Editing a minibinder against endoribonuclease L-PSP

The target, endoribonuclease L-PSP or one domain of it, has this sequence: MERTAVNPWDWSIKLGYNQAETIGGTTRQVVCAGQTAMDEEGNPQHPGDMRAQISLALDNLEAVLKAAEMDLSNVIKLGVYATDVDEALKNFDLMGMRFGQHQVAPPMTLLGVTRLAIPGLLFEIEATAAA

The starting design is a 67-residue minibinder with three helices: GFDNFYDLRMRIASLDAEEFLEFARELREELLEELEEDPDNERARSMLYFIENNAARAAKRLAEEQQ

The site on the target includes a helical patch at I13, K14 and L15, next to loop residues N7 to D10 and G16. It also takes in R51, a helical stretch from D86 to Q101, and a loop from Q103 to A105. All structures and outcomes here are computed, with a model's judgment of each interface standing in for an experiment. Each candidate carries two edits to the binder and is compared with the baseline, the best design so far.

Candidate 1 makes Y6V and L15V. Binder Y6, in the first helix, rests against target L89 and K90, while binder L15, in the loop that follows, forms a backbone hydrogen bond to target K14. The candidate is a much poorer predicted binder, and the model cannot place it reliably. Valine branches close to the backbone, so it may suit the helix poorly or reshape the loop. Either edit could be responsible.

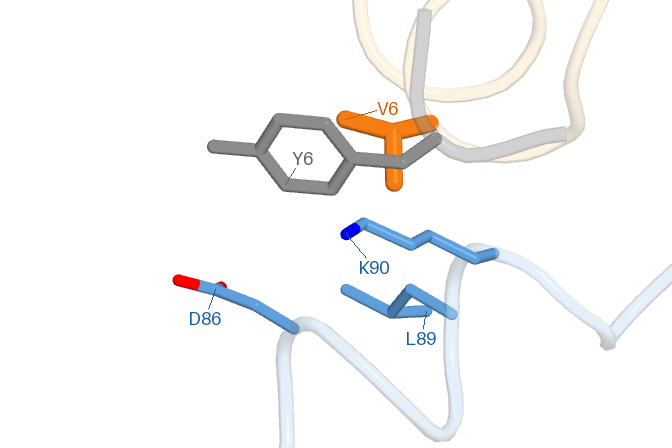
Y6V overlaid on the baseline pose near target D86, L89 and K90, with the old side chain gray, the new one orange and target residues blue. Dashes in these pictures mark polar contacts in a single prediction; a bond that most other predictions lack is treated as absent in the text.

Candidate 2 combines R9Y and F20L. Binder R9 lies against target L15 and L89, and F20, in the binder's second helix, contacts target K14. The result is a poorer predicted binder with no dependable pose. A rigid tyrosine ring may fit badly between the two leucines, or leucine at 20 may cover the lysine's carbon chain less well than phenylalanine does.

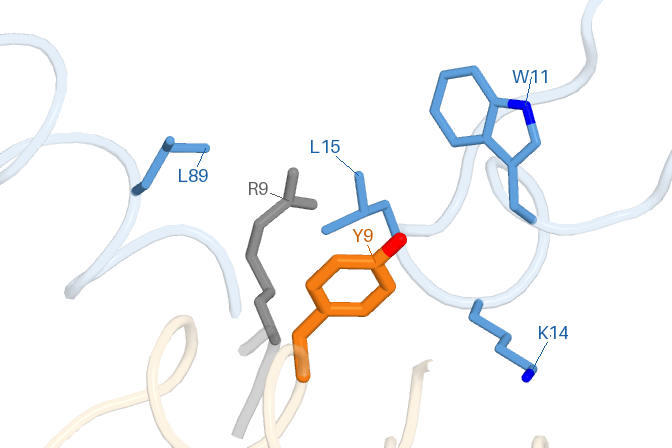
R9Y with target W11, K14, L15 and L89.

Candidate 3 edits the third helix with R57V and R61K. Binder R57 touches target A105. Binder R61 hydrogen-bonds to the backbone of target N7 and lies along N7, D10 and I13. This pair gives a much poorer predicted binder whose placement is uncertain. Lysine keeps the charge but lacks arginine's flat, hydrogen-bonding tip, and valine has little reach, so positive charge at 61 alone seems insufficient to hold this end.

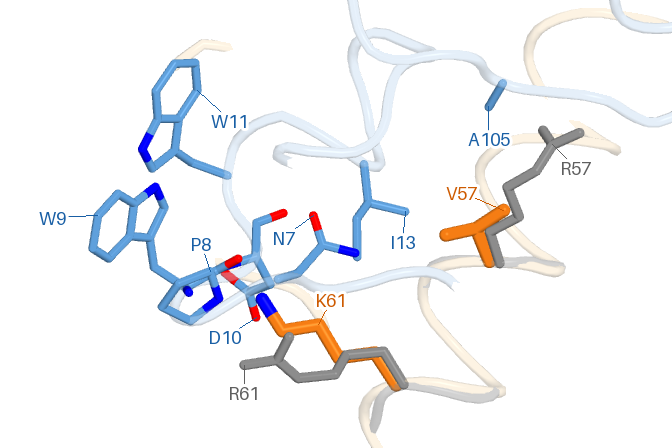
R61K and R57V overlaid on the baseline pose near target N7, D10, I13 and A105.

Candidate 4 carries F50N and A58E. Binder F50 sits against target L15, and binder A58 only grazes target I13. Predicted binding is essentially unchanged, and the baseline stays. The new N50 hydrogen-bonds to the backbone of target D93 and contacts D93 and G96. E58 reaches target D10 and I13, putting its negative charge close to that of D10. The new contacts may offset the lost leucine contact and the repulsion.

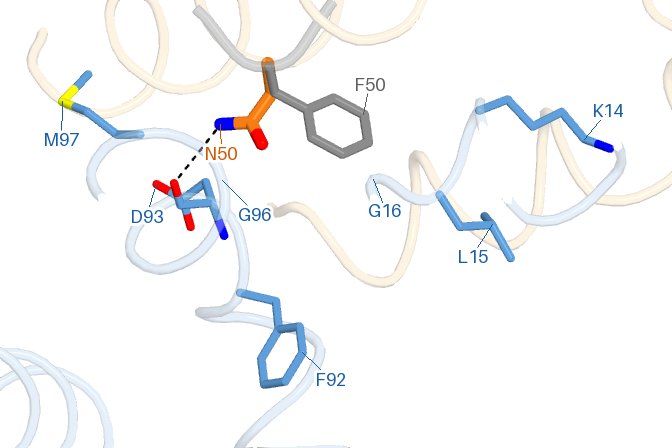
F50N with target L15, D93 and G96.

Candidate 5 pairs F20L with R61P, replacing the binder's ring against target K14 and its arginine along target N7, D10 and I13. It is a far poorer predicted binder, without a trustworthy pose. Proline cannot make the arginine's hydrogen bond and tends to break helices, although F20L may share the blame.

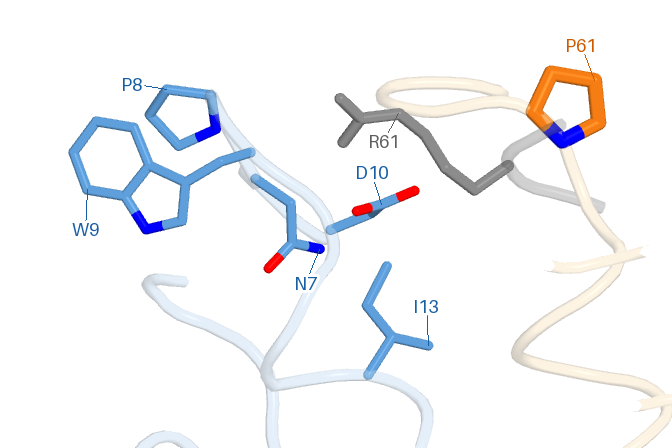
R61P with target N7, D10 and I13.

In candidate 6, Y6H alters the binder residue touching target L89 and K90, and R57W the one touching target A105. Again the design is a much poorer predicted binder, and no reliable complex emerges. Histidine offers less nonpolar surface than tyrosine, and tryptophan replaces a flexible charged chain with a bulky ring. Either could upset the fit.

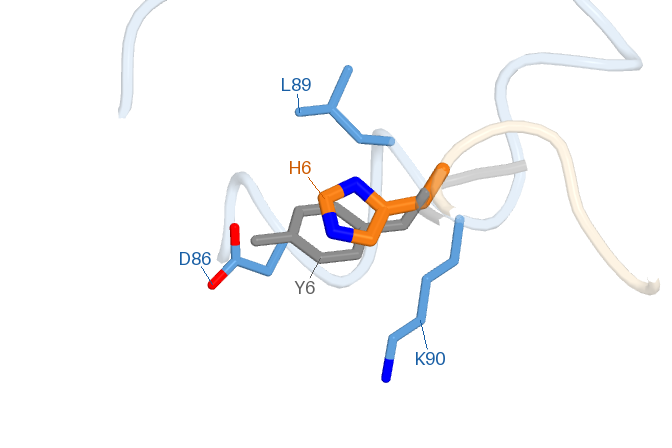
Y6H with target D86, L89 and K90.

Candidate 7 makes R9V and S46G. Binder R9 contacts target L15 and L89, while S46, in the binder's third helix, faces target D93 and M97. This candidate is a much better predicted binder, and both edits enter the baseline. V9 only brushes target L15, and G46 lightly touches target D93, G96 and M97. Around position 46, the binder gains contacts from R43 to target D93, R45 to target M97 and Y49 to target G100, although binder I12 leaves target K14. Trimming the side chains plausibly lets the helices settle closer to the target, but the share of each edit is unknown.

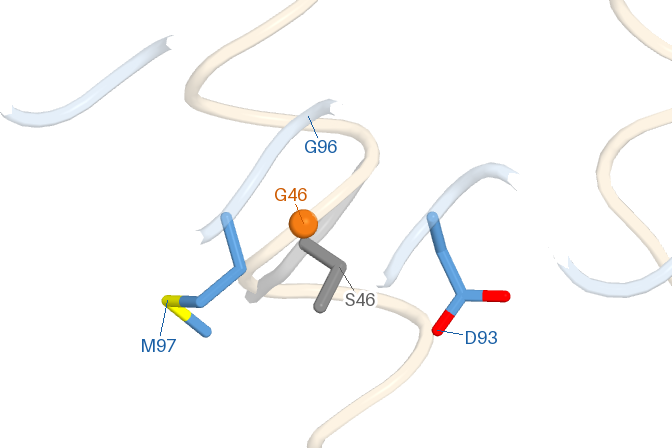
S46G with target D93, G96 and M97.

Candidate 8 tries S14A and A17W. Binder S14 has only a glancing contact with target K14, as binder A17 does with target D10. The candidate is a poorer predicted binder. A14 makes no consistent contact, while W17 settles against target D10 and I13. Meanwhile the backbone hydrogen bonds from binder A13 and L15 to target K14 disappear, as does the bond from binder R57 to the backbone of target Q103. The added ring may gain surface at the cost of displacing these bonds.

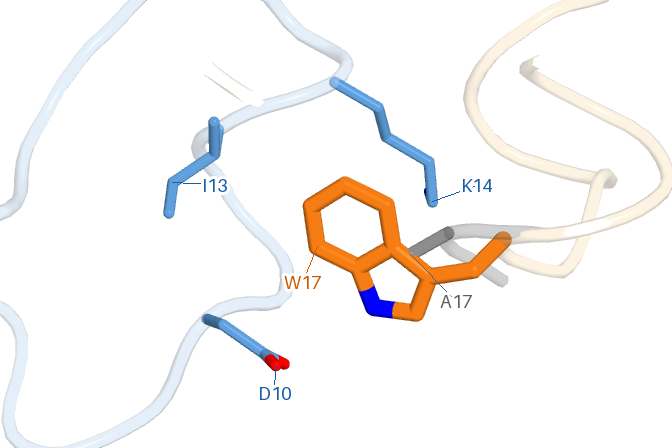
A17W with target D10, I13 and K14.

Candidate 9 introduces N4W and F20K. Binder N4, near the start of the chain, touches target K90, and binder F20 touches target K14. The outcome is a much poorer predicted binder that the model cannot dock with confidence. Lysine at 20 would bring like charges together and remove a ring that may also support the binder's fold. The effect of the tryptophan cannot be separated out.

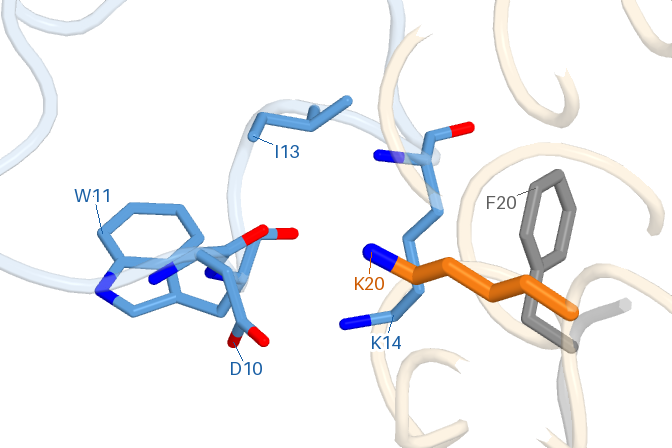
F20K overlaid on the baseline pose near target D10, I13 and K14.

Candidate 10 joins F20T to N53E. Binder F20 covers target K14, and binder N53 hydrogen-bonds to the backbone of target G100. This is a far poorer predicted binder, with an unresolved pose. Threonine is much smaller than phenylalanine, and glutamate cannot donate a hydrogen bond to a backbone carbonyl as asparagine can, so both contacts may suffer.

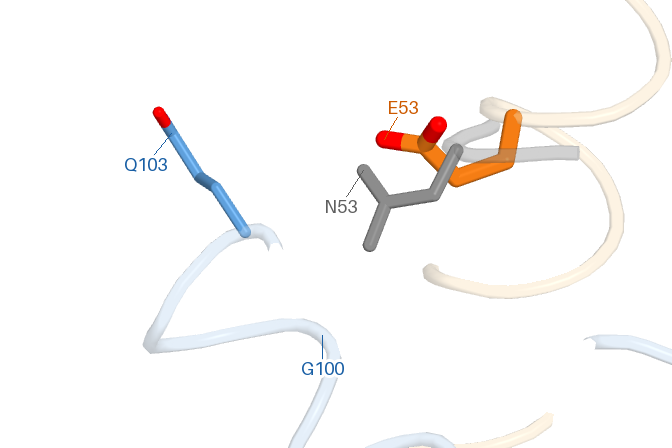
N53E with target G100 and Q103.

Candidate 11 makes F50E and A58Y, at the binder positions that rest on target L15 and graze target I13. It proves a much poorer predicted binder and has no reliable placement. Asparagine at 50 and glutamate at 58 are tolerated together in candidate 4, so losing the phenylalanine is probably not the whole explanation. A negative charge near target D93, or a large ring crowding target I13, is a likelier cause.

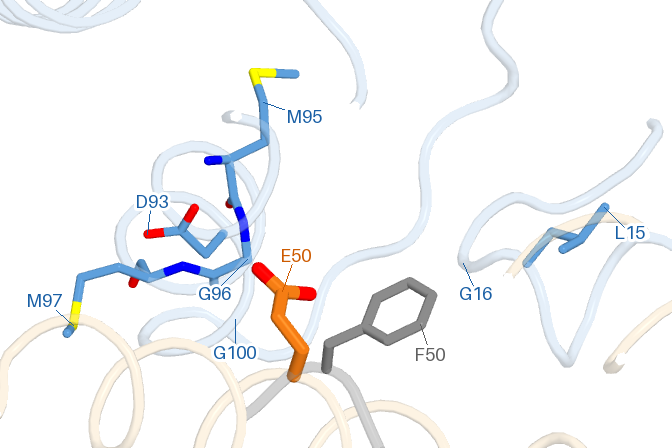
F50E overlaid on the baseline pose near target L15, D93 and G96.

Candidate 12 carries I12A and G46A. Binder I12 contacts target L15, and binder G46 skims target D93, G96 and M97. These edits yield a much poorer predicted binder. A12 hardly reaches target K14 and L15, while A46 presses on target D93 and M97. The backbone bond from binder A13 to target K14 is lost, along with a salt bridge between binder E42 and target R51. Even a methyl group at 46 may hold the helices apart, in keeping with candidate 7, but the loss of isoleucine's hydrophobic contact could matter as much.

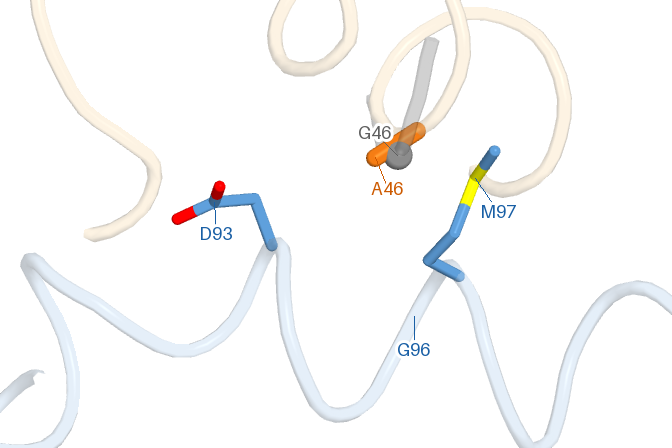
G46A with target D93, G96 and M97.

Candidate 13 combines F5I and R61N. Binder F5 shares a backbone hydrogen bond with target K90 and lies against K90, F92 and D93. Binder R61 bonds to the backbone of target N7 and contacts N7, D10 and I13. The candidate is a far poorer predicted binder. I5 keeps target F92 and D93 but loses K90, and N61 retains only target I13. Both ends of the interface give up a hydrogen bond, which likely accounts for the decline.

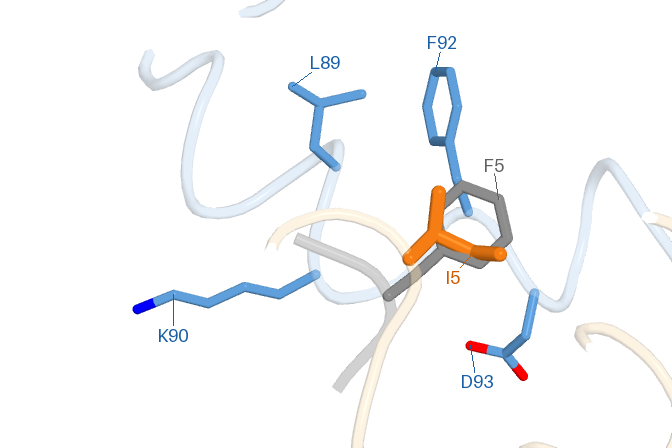
F5I with target L89, K90, F92 and D93.

Candidate 14 makes Y6L and N54S. In the current baseline, binder Y6 touches target D86, L89 and K90 and shares a backbone hydrogen bond with L89. Binder N54 contacts target K14 and bonds to its backbone. The result is a better predicted binder, and both edits are carried forward. L6 preserves all of tyrosine's contacts. S54 still touches target K14 but without the hydrogen bond, and binder F5 no longer rests against target K90. These contacts do not explain the gain. Leucine is more hydrophobic than histidine and suits a helix better than valine, which may be why it is accommodated at position 6.

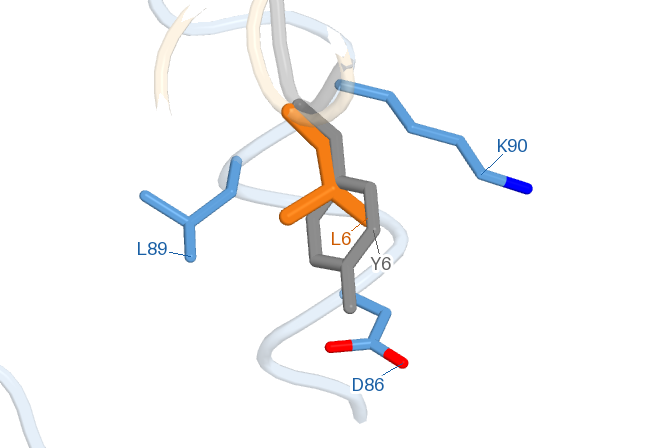
Y6L with target D86, L89 and K90.

Candidate 15 pairs F20L with Y49I. Binder F20 lies on target K14, and binder Y49 spans target M97, G100 and Q101. It is a much poorer predicted binder. L20 still meets target K14, but I49 falls short of target Q101. Farther along, binder R57 trades its hold on target Q103 and A105 for target I13, and binder R61 loses its packing against target N7. Although binder S54 gains a bond to the backbone of target K14, the pattern suggests that the third helix shifts unfavorably when the rings are removed.

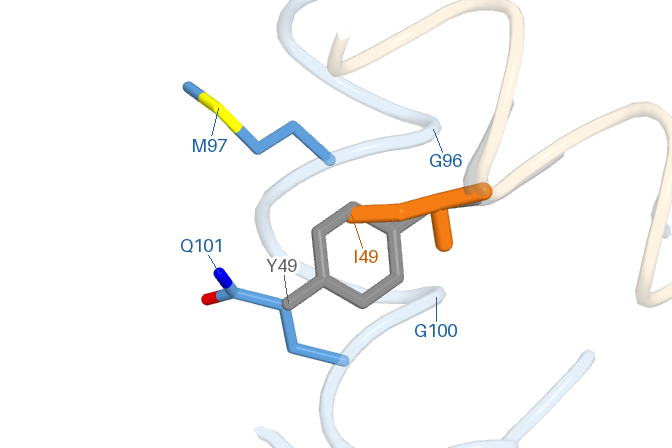
Y49I with target M97, G100 and Q101.

Candidate 16 brings N53S and R57Y. Binder N53 bonds to the backbone of target G100, while binder R57 bonds to the backbone of target Q103 and V104 and touches A105. This too is a much poorer predicted binder. S53 has no lasting contact, and Y57 turns toward target A5 and I13, forming a hydrogen bond with target N7. The new contacts apparently cannot replace the bonds along the target backbone from G100 to V104.

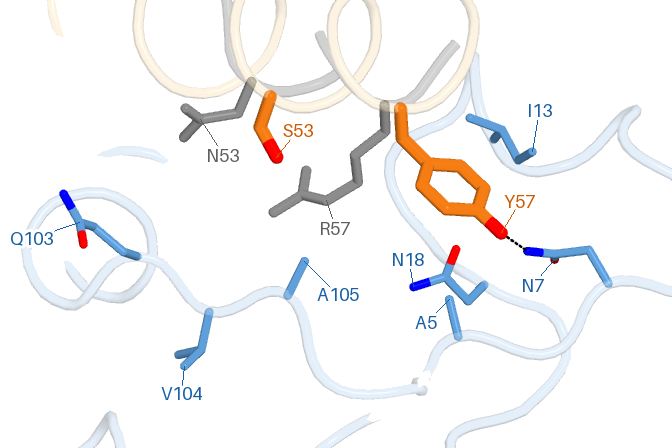
R57Y and N53S with target A5, N7, I13, Q103, V104 and A105.

Candidate 17 makes F5Y and R43S. Binder F5 contacts target F92 and D93 and shares a backbone bond with K90. Binder R43 forms a salt bridge with target D93 and hydrogen-bonds to N91 and the backbone of K90, while lying against the like-charged target R51. The candidate is a poorer predicted binder. Y5 touches target L89 and F92 but loses the backbone bond, and S43 scarcely reaches target R51 and D93. Relief from the repulsion seems not to repay the lost polar contacts.

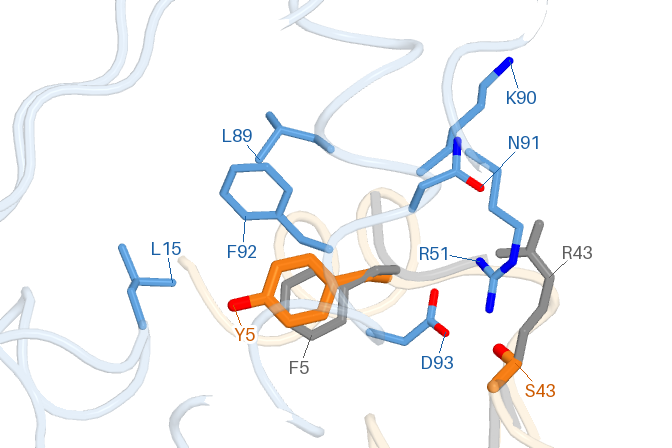
F5Y and R43S with target R51, L89, K90, N91, F92 and D93.

The best design overall is candidate 14, which carries Y6L, R9V, S46G and N54S. It is a much better predicted binder than the starting design, and its interface is modelled with confidence: GFDNFLDLVMRIASLDAEEFLEFARELREELLEELEEDPDNERARGMLYFIENSAARAAKRLAEEQQ

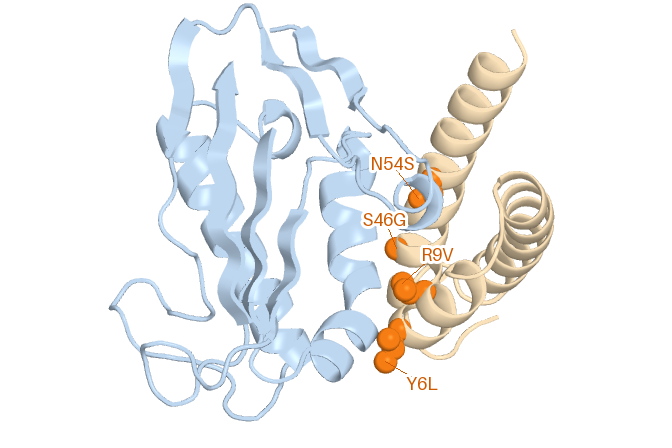
The whole final complex, with the target pale blue, the binder pale orange and the side chains that differ from the start as orange spheres.

Because the edits come in pairs, what this target wants from any single position remains an inference. The predictions favor hydrophobic side chains at binder positions 5, 6, 12 and 20: phenylalanine against target F92, leucine against target L89, isoleucine against target L15 and phenylalanine against target K14. Every candidate that replaces F20 fares worse. They also favor close approach, with valine at binder position 9, serine at 54, and glycine at 46 facing target D93, G96 and M97, flanked by the long ring of binder Y49.

The favored polar side chains are those that reach the target's backbone: binder R43 at target K90, with its salt bridge to D93, binder N53 at target G100, binder R57 at target Q103 and V104, and binder R61 at target N7. The backbone bonds from binder A13 and L15 to target K14 also appear worth protecting. The predictions argue against shortening or replacing these arginines, adding large rings at binder positions 9, 17 or 58, restoring a side chain at 46, and placing like charges opposite target K14 or D93.